# Design review: a minibinder against a KANL3/Tex30 hydrolase-like domain

The binder covered a surface made of loops, where arginines and lysines lay among prolines and a few acidic residues. That surface belonged to the target, a KANL3/Tex30 alpha/beta hydrolase-like domain-containing protein.

Target sequence: MSHYALSDYISLPPDALSEEIHLDSNGCYLVQGMGPLAVQGEAKIGRLLFAHGAGAGHQSAFMRQFVTSLAGQGIQVLCVDFPYMQQMQETGKRRPPPPIAQTLAQFAEWYALLDSLFDGSLWVGGKSMGGRVATLLASQQPCPGVVVAGYPFHPTKAPEKLRLEHWPAVTCPMLVIQGERDPFGTQEEVASYTLPANAQLAWLKDGDHDFKPRRSSGLTQTFLIDEATQVTASFVRVHSQGLKEEGNALA

Starting 64-residue minibinder: MEYSDEDFDKAKQEIVEKYGPDPDDIYFDDDYFEDLGPNPNDIYILFLFEKDDGWKFVLFRFRR

Folding the sequences together gives this model.
Amino acid sequence: MSHYALSDYISLPPDALSEEIHLDSNGCYLVQGMGPLAVQGEAKIGRLLFAHGAGAGHQSAFMRQFVTSLAGQGIQVLCVDFPYMQQMQETGKRRPPPPIAQTLAQFAEWYALLDSLFDGSLWVGGKSMGGRVATLLASQQPCPGVVVAGYPFHPTKAPEKLRLEHWPAVTCPMLVIQGERDPFGTQEEVASYTLPANAQLAWLKDGDHDFKPRRSSGLTQTFLIDEATQVTASFVRVHSQGLKEEGNALA
Amino acid sequence: MEYSDEDFDKAKQEIVEKYGPDPDDIYFDDDYFEDLGPNPNDIYILFLFEKDDGWKFVLFRFRR
């Protein structure tokens, strides 16, 4: 999938979304009053609402590779951009990310809209900041499960400021895929944490915050991303009922 | 307060010129803005990249 300008996205009101969007493997929309929505893949084993990290939206190299690999595993991925990111893409002007409570409220609006289309089968997740937002949402309301790519356990220069206080309130299955060398939470650091039983850590050998290994490792970012999405697909299969069974009820 | 993609890219390029990392391997800490606001009208961004077996941090101030 190539980069697309937002002006090429299909503009529509929220109530014009339909179940047919989950059958379109490459639908790109501007949902009025909400923002960009990019849909990729078919929902063979699950669906995932997926938020971007702080510095780049759904079209970043990491997001495109991760989402394409997930779609290849049979997960329909619905990527959204927060308003600040949409503004950055439209104007070329950057802002600091808004307070997390604002992005959480915006993500909750997306979840409410999209979950209503899929009758409670929509998983939530994201990259870095977006993943933290998804865990906060799941701590405040029922979700079928959470997938995080690179959880920011602490600010890079303040490892004592842990972002775990809401995790016990996340009662659904939670998968956190993390590079061993992630400066927001290395494998060595996280080994000392007490985490709830429903949280599963999947460690990517020698990976950093974007799942990039060092060149000396003999591994590639593509390999680690594919490993991450394979683990995600396995996790989704274990913890969900197949959407194929509902959509495959032929007359 | 805003700053341009060009200003952001210039900051990353200065880091590349001075320290040598690939621009795609330069990250920034998205929570550090609020901890550094000694002047509320300026934007401070903490960039980070790996160098030798550790992380190097570079603080940039962007004027409004």

Every structure and binding outcome described here was computed, not measured. Replacements were always made in the binder, and each candidate was built from the running best and compared with it.

## 1. Met1Leu and Asp24Glu

With the loop replacements Met1Leu and Asp24Glu, predicted engagement with the target intensified. Leu1, like the methionine, only grazed the target around Arg95 and Pro96, and Glu24 kept the backbone hydrogen bond to target Lys212. These nearly unchanged contacts did not explain the gain. Both replacements were carried forward.

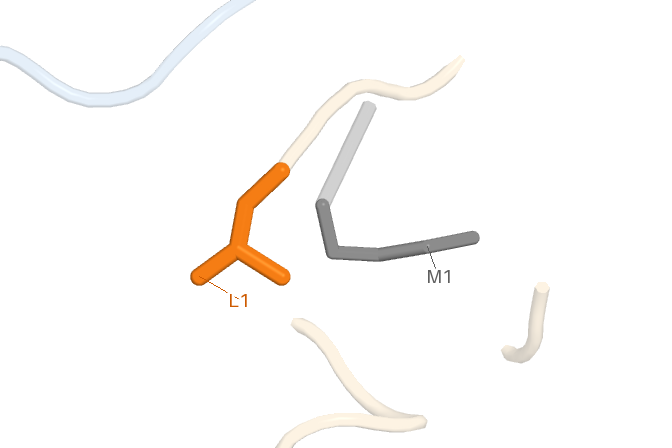
Met1Leu, with no target residue near enough to draw; close-ups show old side chains in gray, new ones in orange and target residues in blue. Here and below, any dashes link polar atoms that lie close in one sampled model; the text counts only contacts that most of the models share.

## 2. Tyr3Ala, Glu50Gln and Phe57Tyr

The candidate combining Tyr3Ala, Glu50Gln and Phe57Tyr was modelled as a severely compromised binder and was dropped. It could not be placed reliably on the target. Previously, loop residue Tyr3 had lain against target Arg94, their backbones hydrogen-bonded. Glu50 in strand 2 had formed a salt bridge with target Arg181, and Phe57 in strand 3 had rested on target Thr156 and Lys157. Losing a ring, losing a charge or adding a hydroxyl could each have contributed.

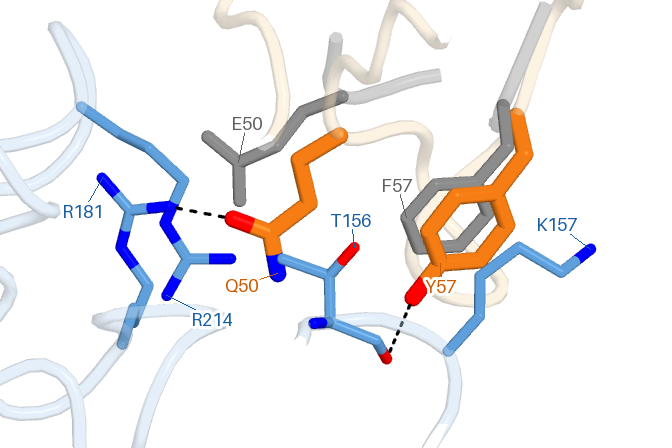
Phe57Tyr and Glu50Gln with target Thr156, Lys157, Arg181 and Arg214.

## 3. Asp5Glu, Phe8Leu and Asp31Met

Together, Asp5Glu, Phe8Leu and Asp31Met sharply reduced predicted binding, and none was kept. In helix 1, Asp5 had paired with the charge of target Arg94 while Phe8 leaned on that residue. Loop residue Asp31 had formed a salt bridge with target Arg163, which methionine cannot do. No dependable complex emerged, and the individual effects could not be separated.

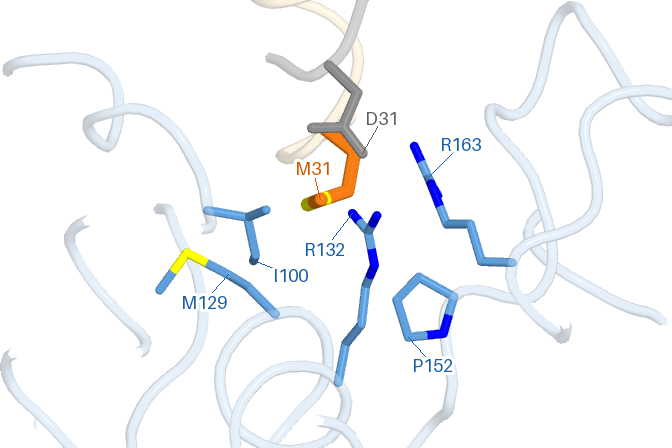
Asp31Met with target Ile100, Met129, Arg132, Pro152 and Arg163.

## 4. Asp30Phe

The Asp30Phe candidate's predicted engagement intensified greatly. In this loop, the aspartate had rested against target Pro97, whereas the phenylalanine covered target Ala54, Gly55, Pro96 and Pro97. Binder Tyr3 and Ile43 also settled against target Pro96, although binder Phe28 left target Gly55. Proline rings and small residues offer little to a carboxylate, so an aromatic ring probably suited this nonpolar patch much better. Phe30 joined the running best.

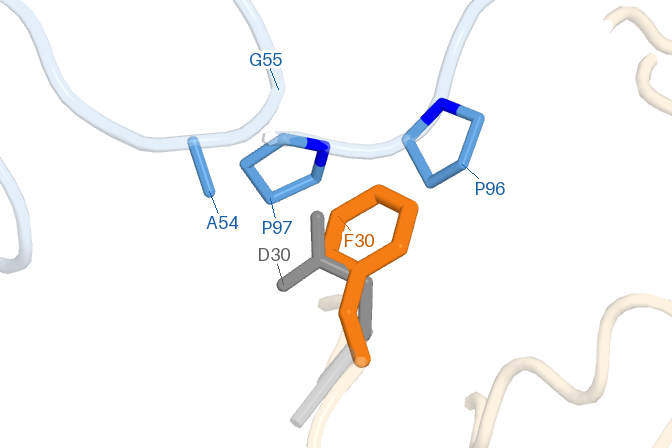
Asp30Phe with target Ala54, Gly55, Pro96 and Pro97.

## 5. Leu48Val

In the predictions, Leu48Val behaved as a binder about equivalent to the running best. Both side chains reached from strand 2 to target Thr156 and Pro183, suggesting that a smaller hydrophobic group sufficed. Binder Trp55 gained a hydrogen bond to the backbone of target Arg181, without evident benefit. Leu48 stayed.

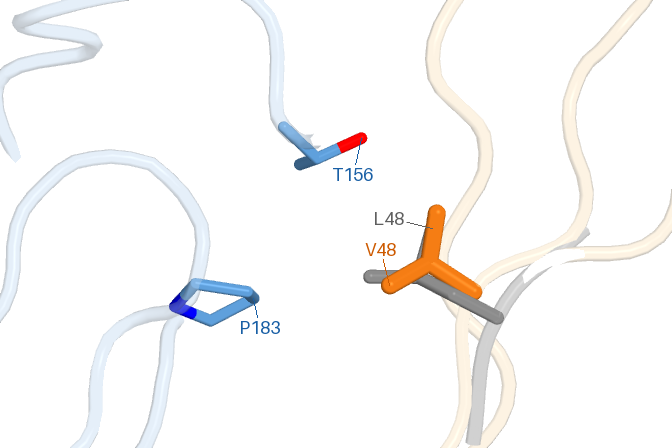
Leu48Val with target Thr156 and Pro183.

## 6. Leu36Phe and Phe57Asn

In this binder, Leu36Phe with Phe57Asn greatly reduced modelled binding. Loop position 36 made no lasting target contact with either side chain. Asn57 still reached target Lys157 but lost target Thr156, and binder Leu48 slipped from target Pro183 to Phe184. The small polar amide may have disrupted the strands' nonpolar face, though Phe36 could also have disturbed the fold. Both were discarded.

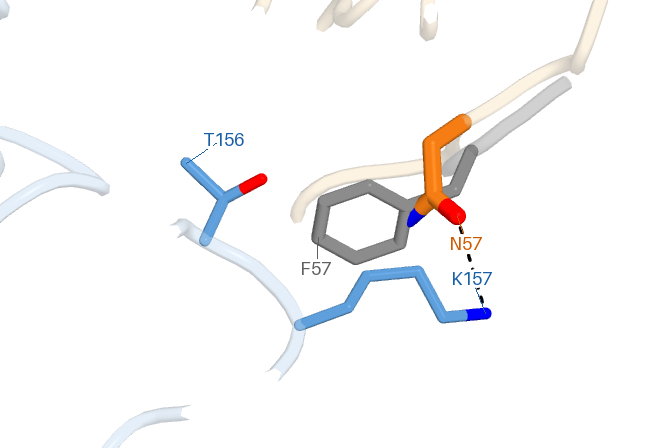
Phe57Asn with target Thr156 and Lys157.

## 7. Leu59Asp

The Leu59Asp candidate's predicted engagement faded drastically, and no trustworthy bound arrangement was found. Leu59, in strand 3, had made no sustained contact with the target, so lost contacts could not explain this. A charge in place of a hydrophobic strand residue may have destabilized the binder itself. The leucine was retained.

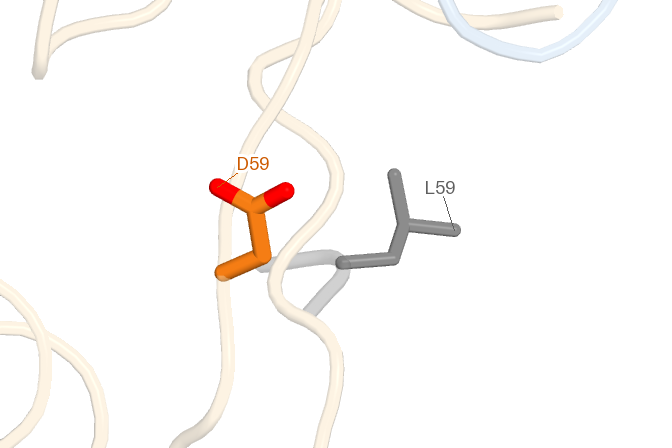
Leu59Asp overlaid on the earlier design's pose, with no target residue near enough to draw.

## 8. Phe8Leu

Tried alone, Phe8Leu was modelled as a compromised binder and was set aside. Leucine still touched target Arg94 from helix 1, but it lacks the flat aromatic face that can stack against an arginine. That difference plausibly caused the loss, and may have contributed in candidate 3.

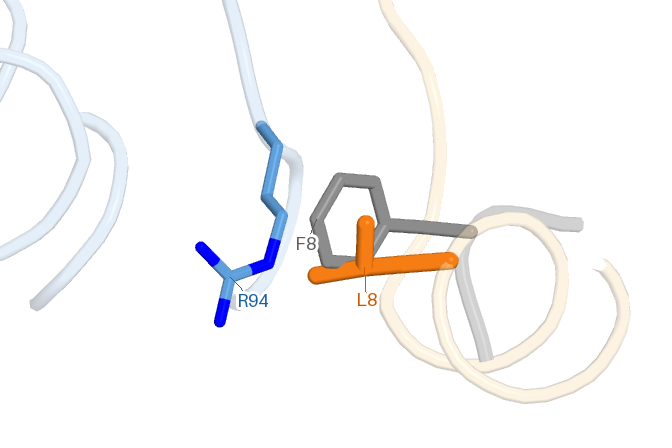
Phe8Leu with target Arg94.

## 9. Tyr3Ser, Phe30Thr and Ile43Met

Combining Tyr3Ser, Phe30Thr and Ile43Met reduced predicted binding by a wide margin. Tyr3 had stretched along target Arg94, Arg95 and Pro96, while serine only brushed Arg94 and lost the backbone hydrogen bond. Thr30 retained just target Pro97 from the phenylalanine's patch. Met43, in strand 2, met target Pro96 as isoleucine had. The missing rings were the likeliest cause, and the running best stood.

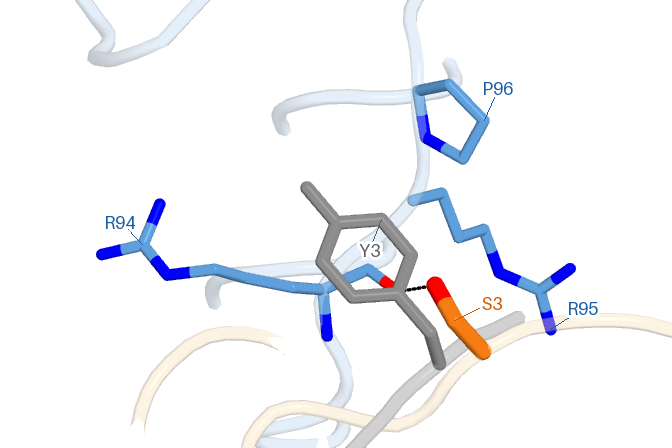
Tyr3Ser with target Arg94, Arg95 and Pro96.

## 10. Pro21Val, Asp22Ser and Gly54Lys

With Pro21Val, Asp22Ser and Gly54Lys, computed engagement intensified. Neither loop position 21 nor position 54 in strand 3 held a target contact before or after, and Ser22 gave up a loop salt bridge to target Arg215. Binder Lys12 also came near the like charge of target Arg94. The contacts therefore offered no explanation, though an effect on the binder's conformation was possible. All three were carried forward.

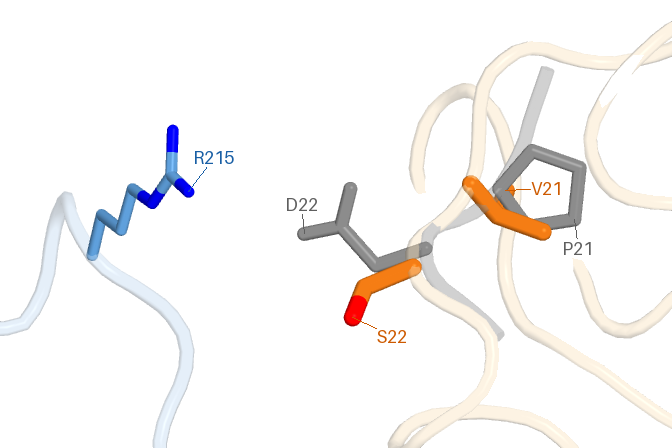
Asp22Ser and Pro21Val with target Arg215.

## 11. Phe8Asp and Leu46Tyr

The candidate carrying Phe8Asp and Leu46Tyr behaved as a badly compromised binder in the models and was dropped. Asp8 touched target Arg94 without forming a salt bridge, and binder Tyr3 lost target Arg95 and Pro96. Tyr46, in strand 2, kept the leucine's contact with target Lys157. The result fitted a preference for a ring at position 8, although Tyr46 may have shared the blame.

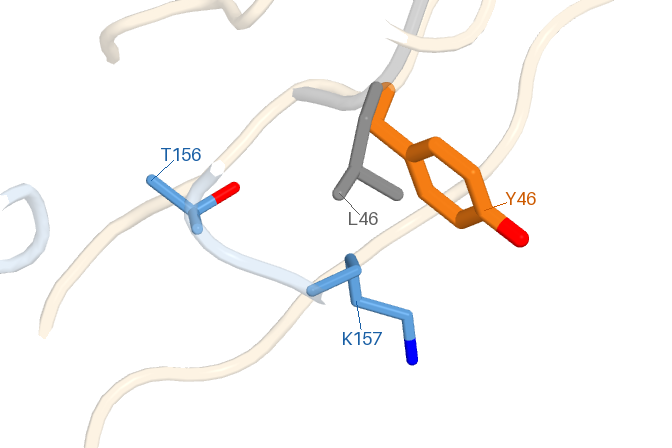
Leu46Tyr with target Thr156 and Lys157.

## 12. Asp5Glu and Asp53Ser

Asp5Glu with Asp53Ser left predicted binding essentially unaltered. Glu5 preserved the salt bridge to target Arg94 and lay more closely against it, while loop residue Ser53 lost the salt bridge to target Arg214. Either both changes mattered little or they cancelled. Neither was adopted.

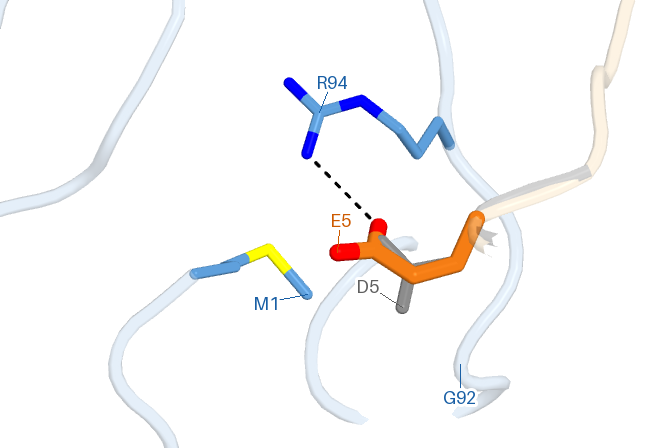
Asp5Glu with target Met1, Gly92 and Arg94.

## 13. Asp9Glu

The Asp9Glu candidate's predicted engagement intensified. From helix 1, aspartate had scarcely reached target Arg94, but glutamate formed a salt bridge with it, probably thanks to its extra methylene. Binder Lys12 no longer sat near that arginine, and binder Glu34 paired with target Lys161. Glu9 entered the running best.

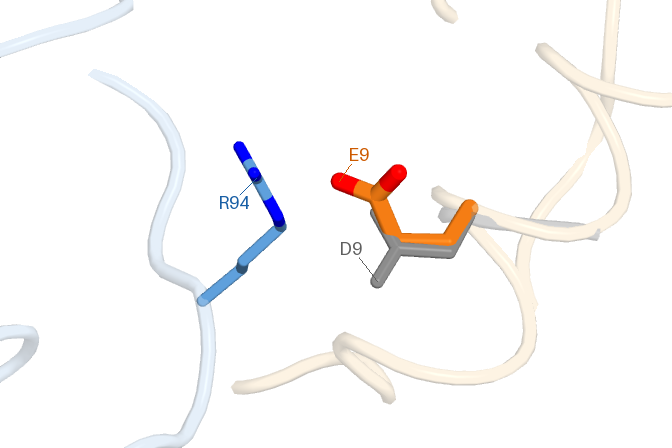
Asp9Glu with target Arg94.

## 14. Tyr27Leu, Asp53Lys and Phe57Asn

The combination of Tyr27Leu, Asp53Lys and Phe57Asn was modelled as a compromised binder and was not kept. Tyr27, in strand 1, had lain across target Asp208, His209 and Asp210, hydrogen-bonding to Asp208 and the Asp210 backbone. Leucine kept some packing but neither bond. Lys53 lost target Arg214, and Asn57 again lost target Thr156. New salt bridges to target Arg214 and Arg215 from other binder acids apparently did not compensate.

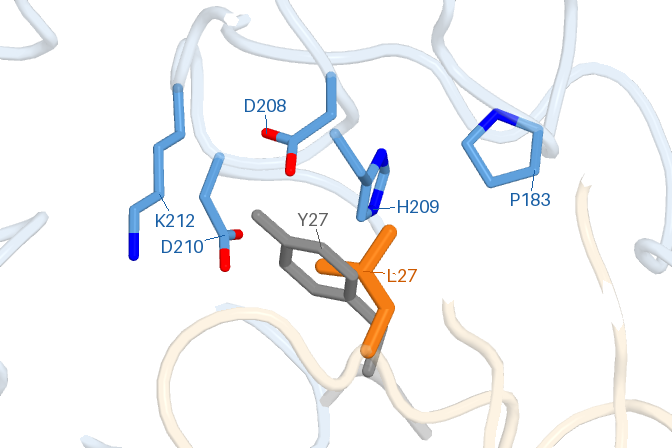
Tyr27Leu with target Pro183, Asp208, His209, Asp210 and Lys212.

## 15. Tyr3Lys and Tyr27Lys

In this binder, Tyr3Lys and Tyr27Lys steeply reduced predicted binding. Lys3 lost the tyrosine's hold on target Arg94 through Pro96, perhaps repelled by the arginines, and the bridge from binder Glu9 to target Arg94 disappeared. Lys27 traded the tyrosine's hydrogen bonds and His209 contact for salt bridges to target Asp208 and Asp210. That charge pairing did not rescue the candidate, which was discarded.

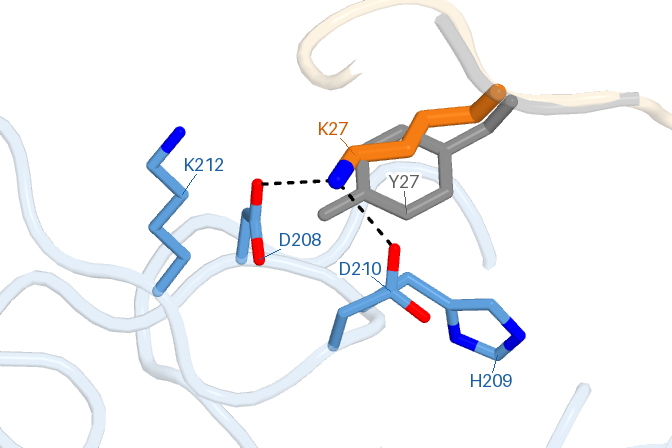
Tyr27Lys with target Asp208, His209, Asp210 and Lys212.

## The best design and what the target wants

Candidate 13 was the best overall, carrying Met1Leu, Asp9Glu, Pro21Val, Asp22Ser, Asp24Glu, Asp30Phe and Gly54Lys. It was predicted to bind far better than the starting design, with a confidently modelled interface.

Best design: LEYSDEDFEKAKQEIVEKYGVSPEDIYFDFDYFEDLGPNPNDIYILFLFEKDDKWKFVLFRFRR

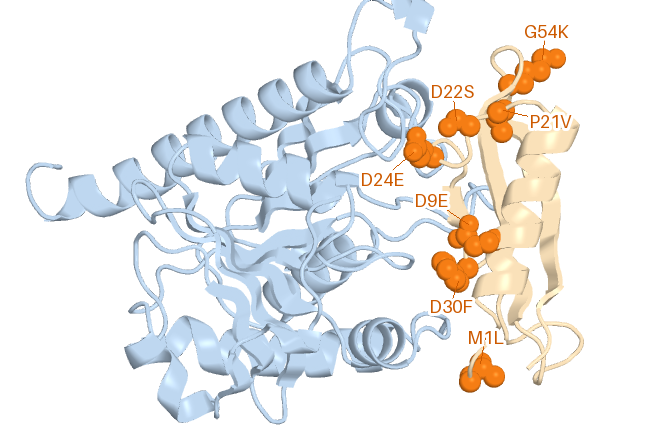
The whole final complex, with the target in pale blue, the binder in pale orange and side chains that differ from the start as orange spheres.

The predictions favored aromatic packing surrounded by acidic side chains. The clearest evidence supported binder Phe30 over target Ala54, Gly55, Pro96 and Pro97, and binder Phe8 with the longer acid Glu9 at target Arg94. Combined replacements suggested, less firmly, keeping binder Tyr3 along target Arg94 through Pro96, Tyr27 across target Asp208 through Asp210, and Phe57 against target Thr156 and Lys157. Binder position 48 accepted leucine or valine beside target Pro183.

Binder Glu2, Asp5, Asp25, Asp31, Glu34, Glu50 and Asp53 paired with the target's basic residues, though none was tested alone and extra salt bridges did not guarantee a gain. The predictions argued against exchanging the interface rings for small, aliphatic or charged side chains, and against placing a charge at Leu59, even though it lay outside the interface.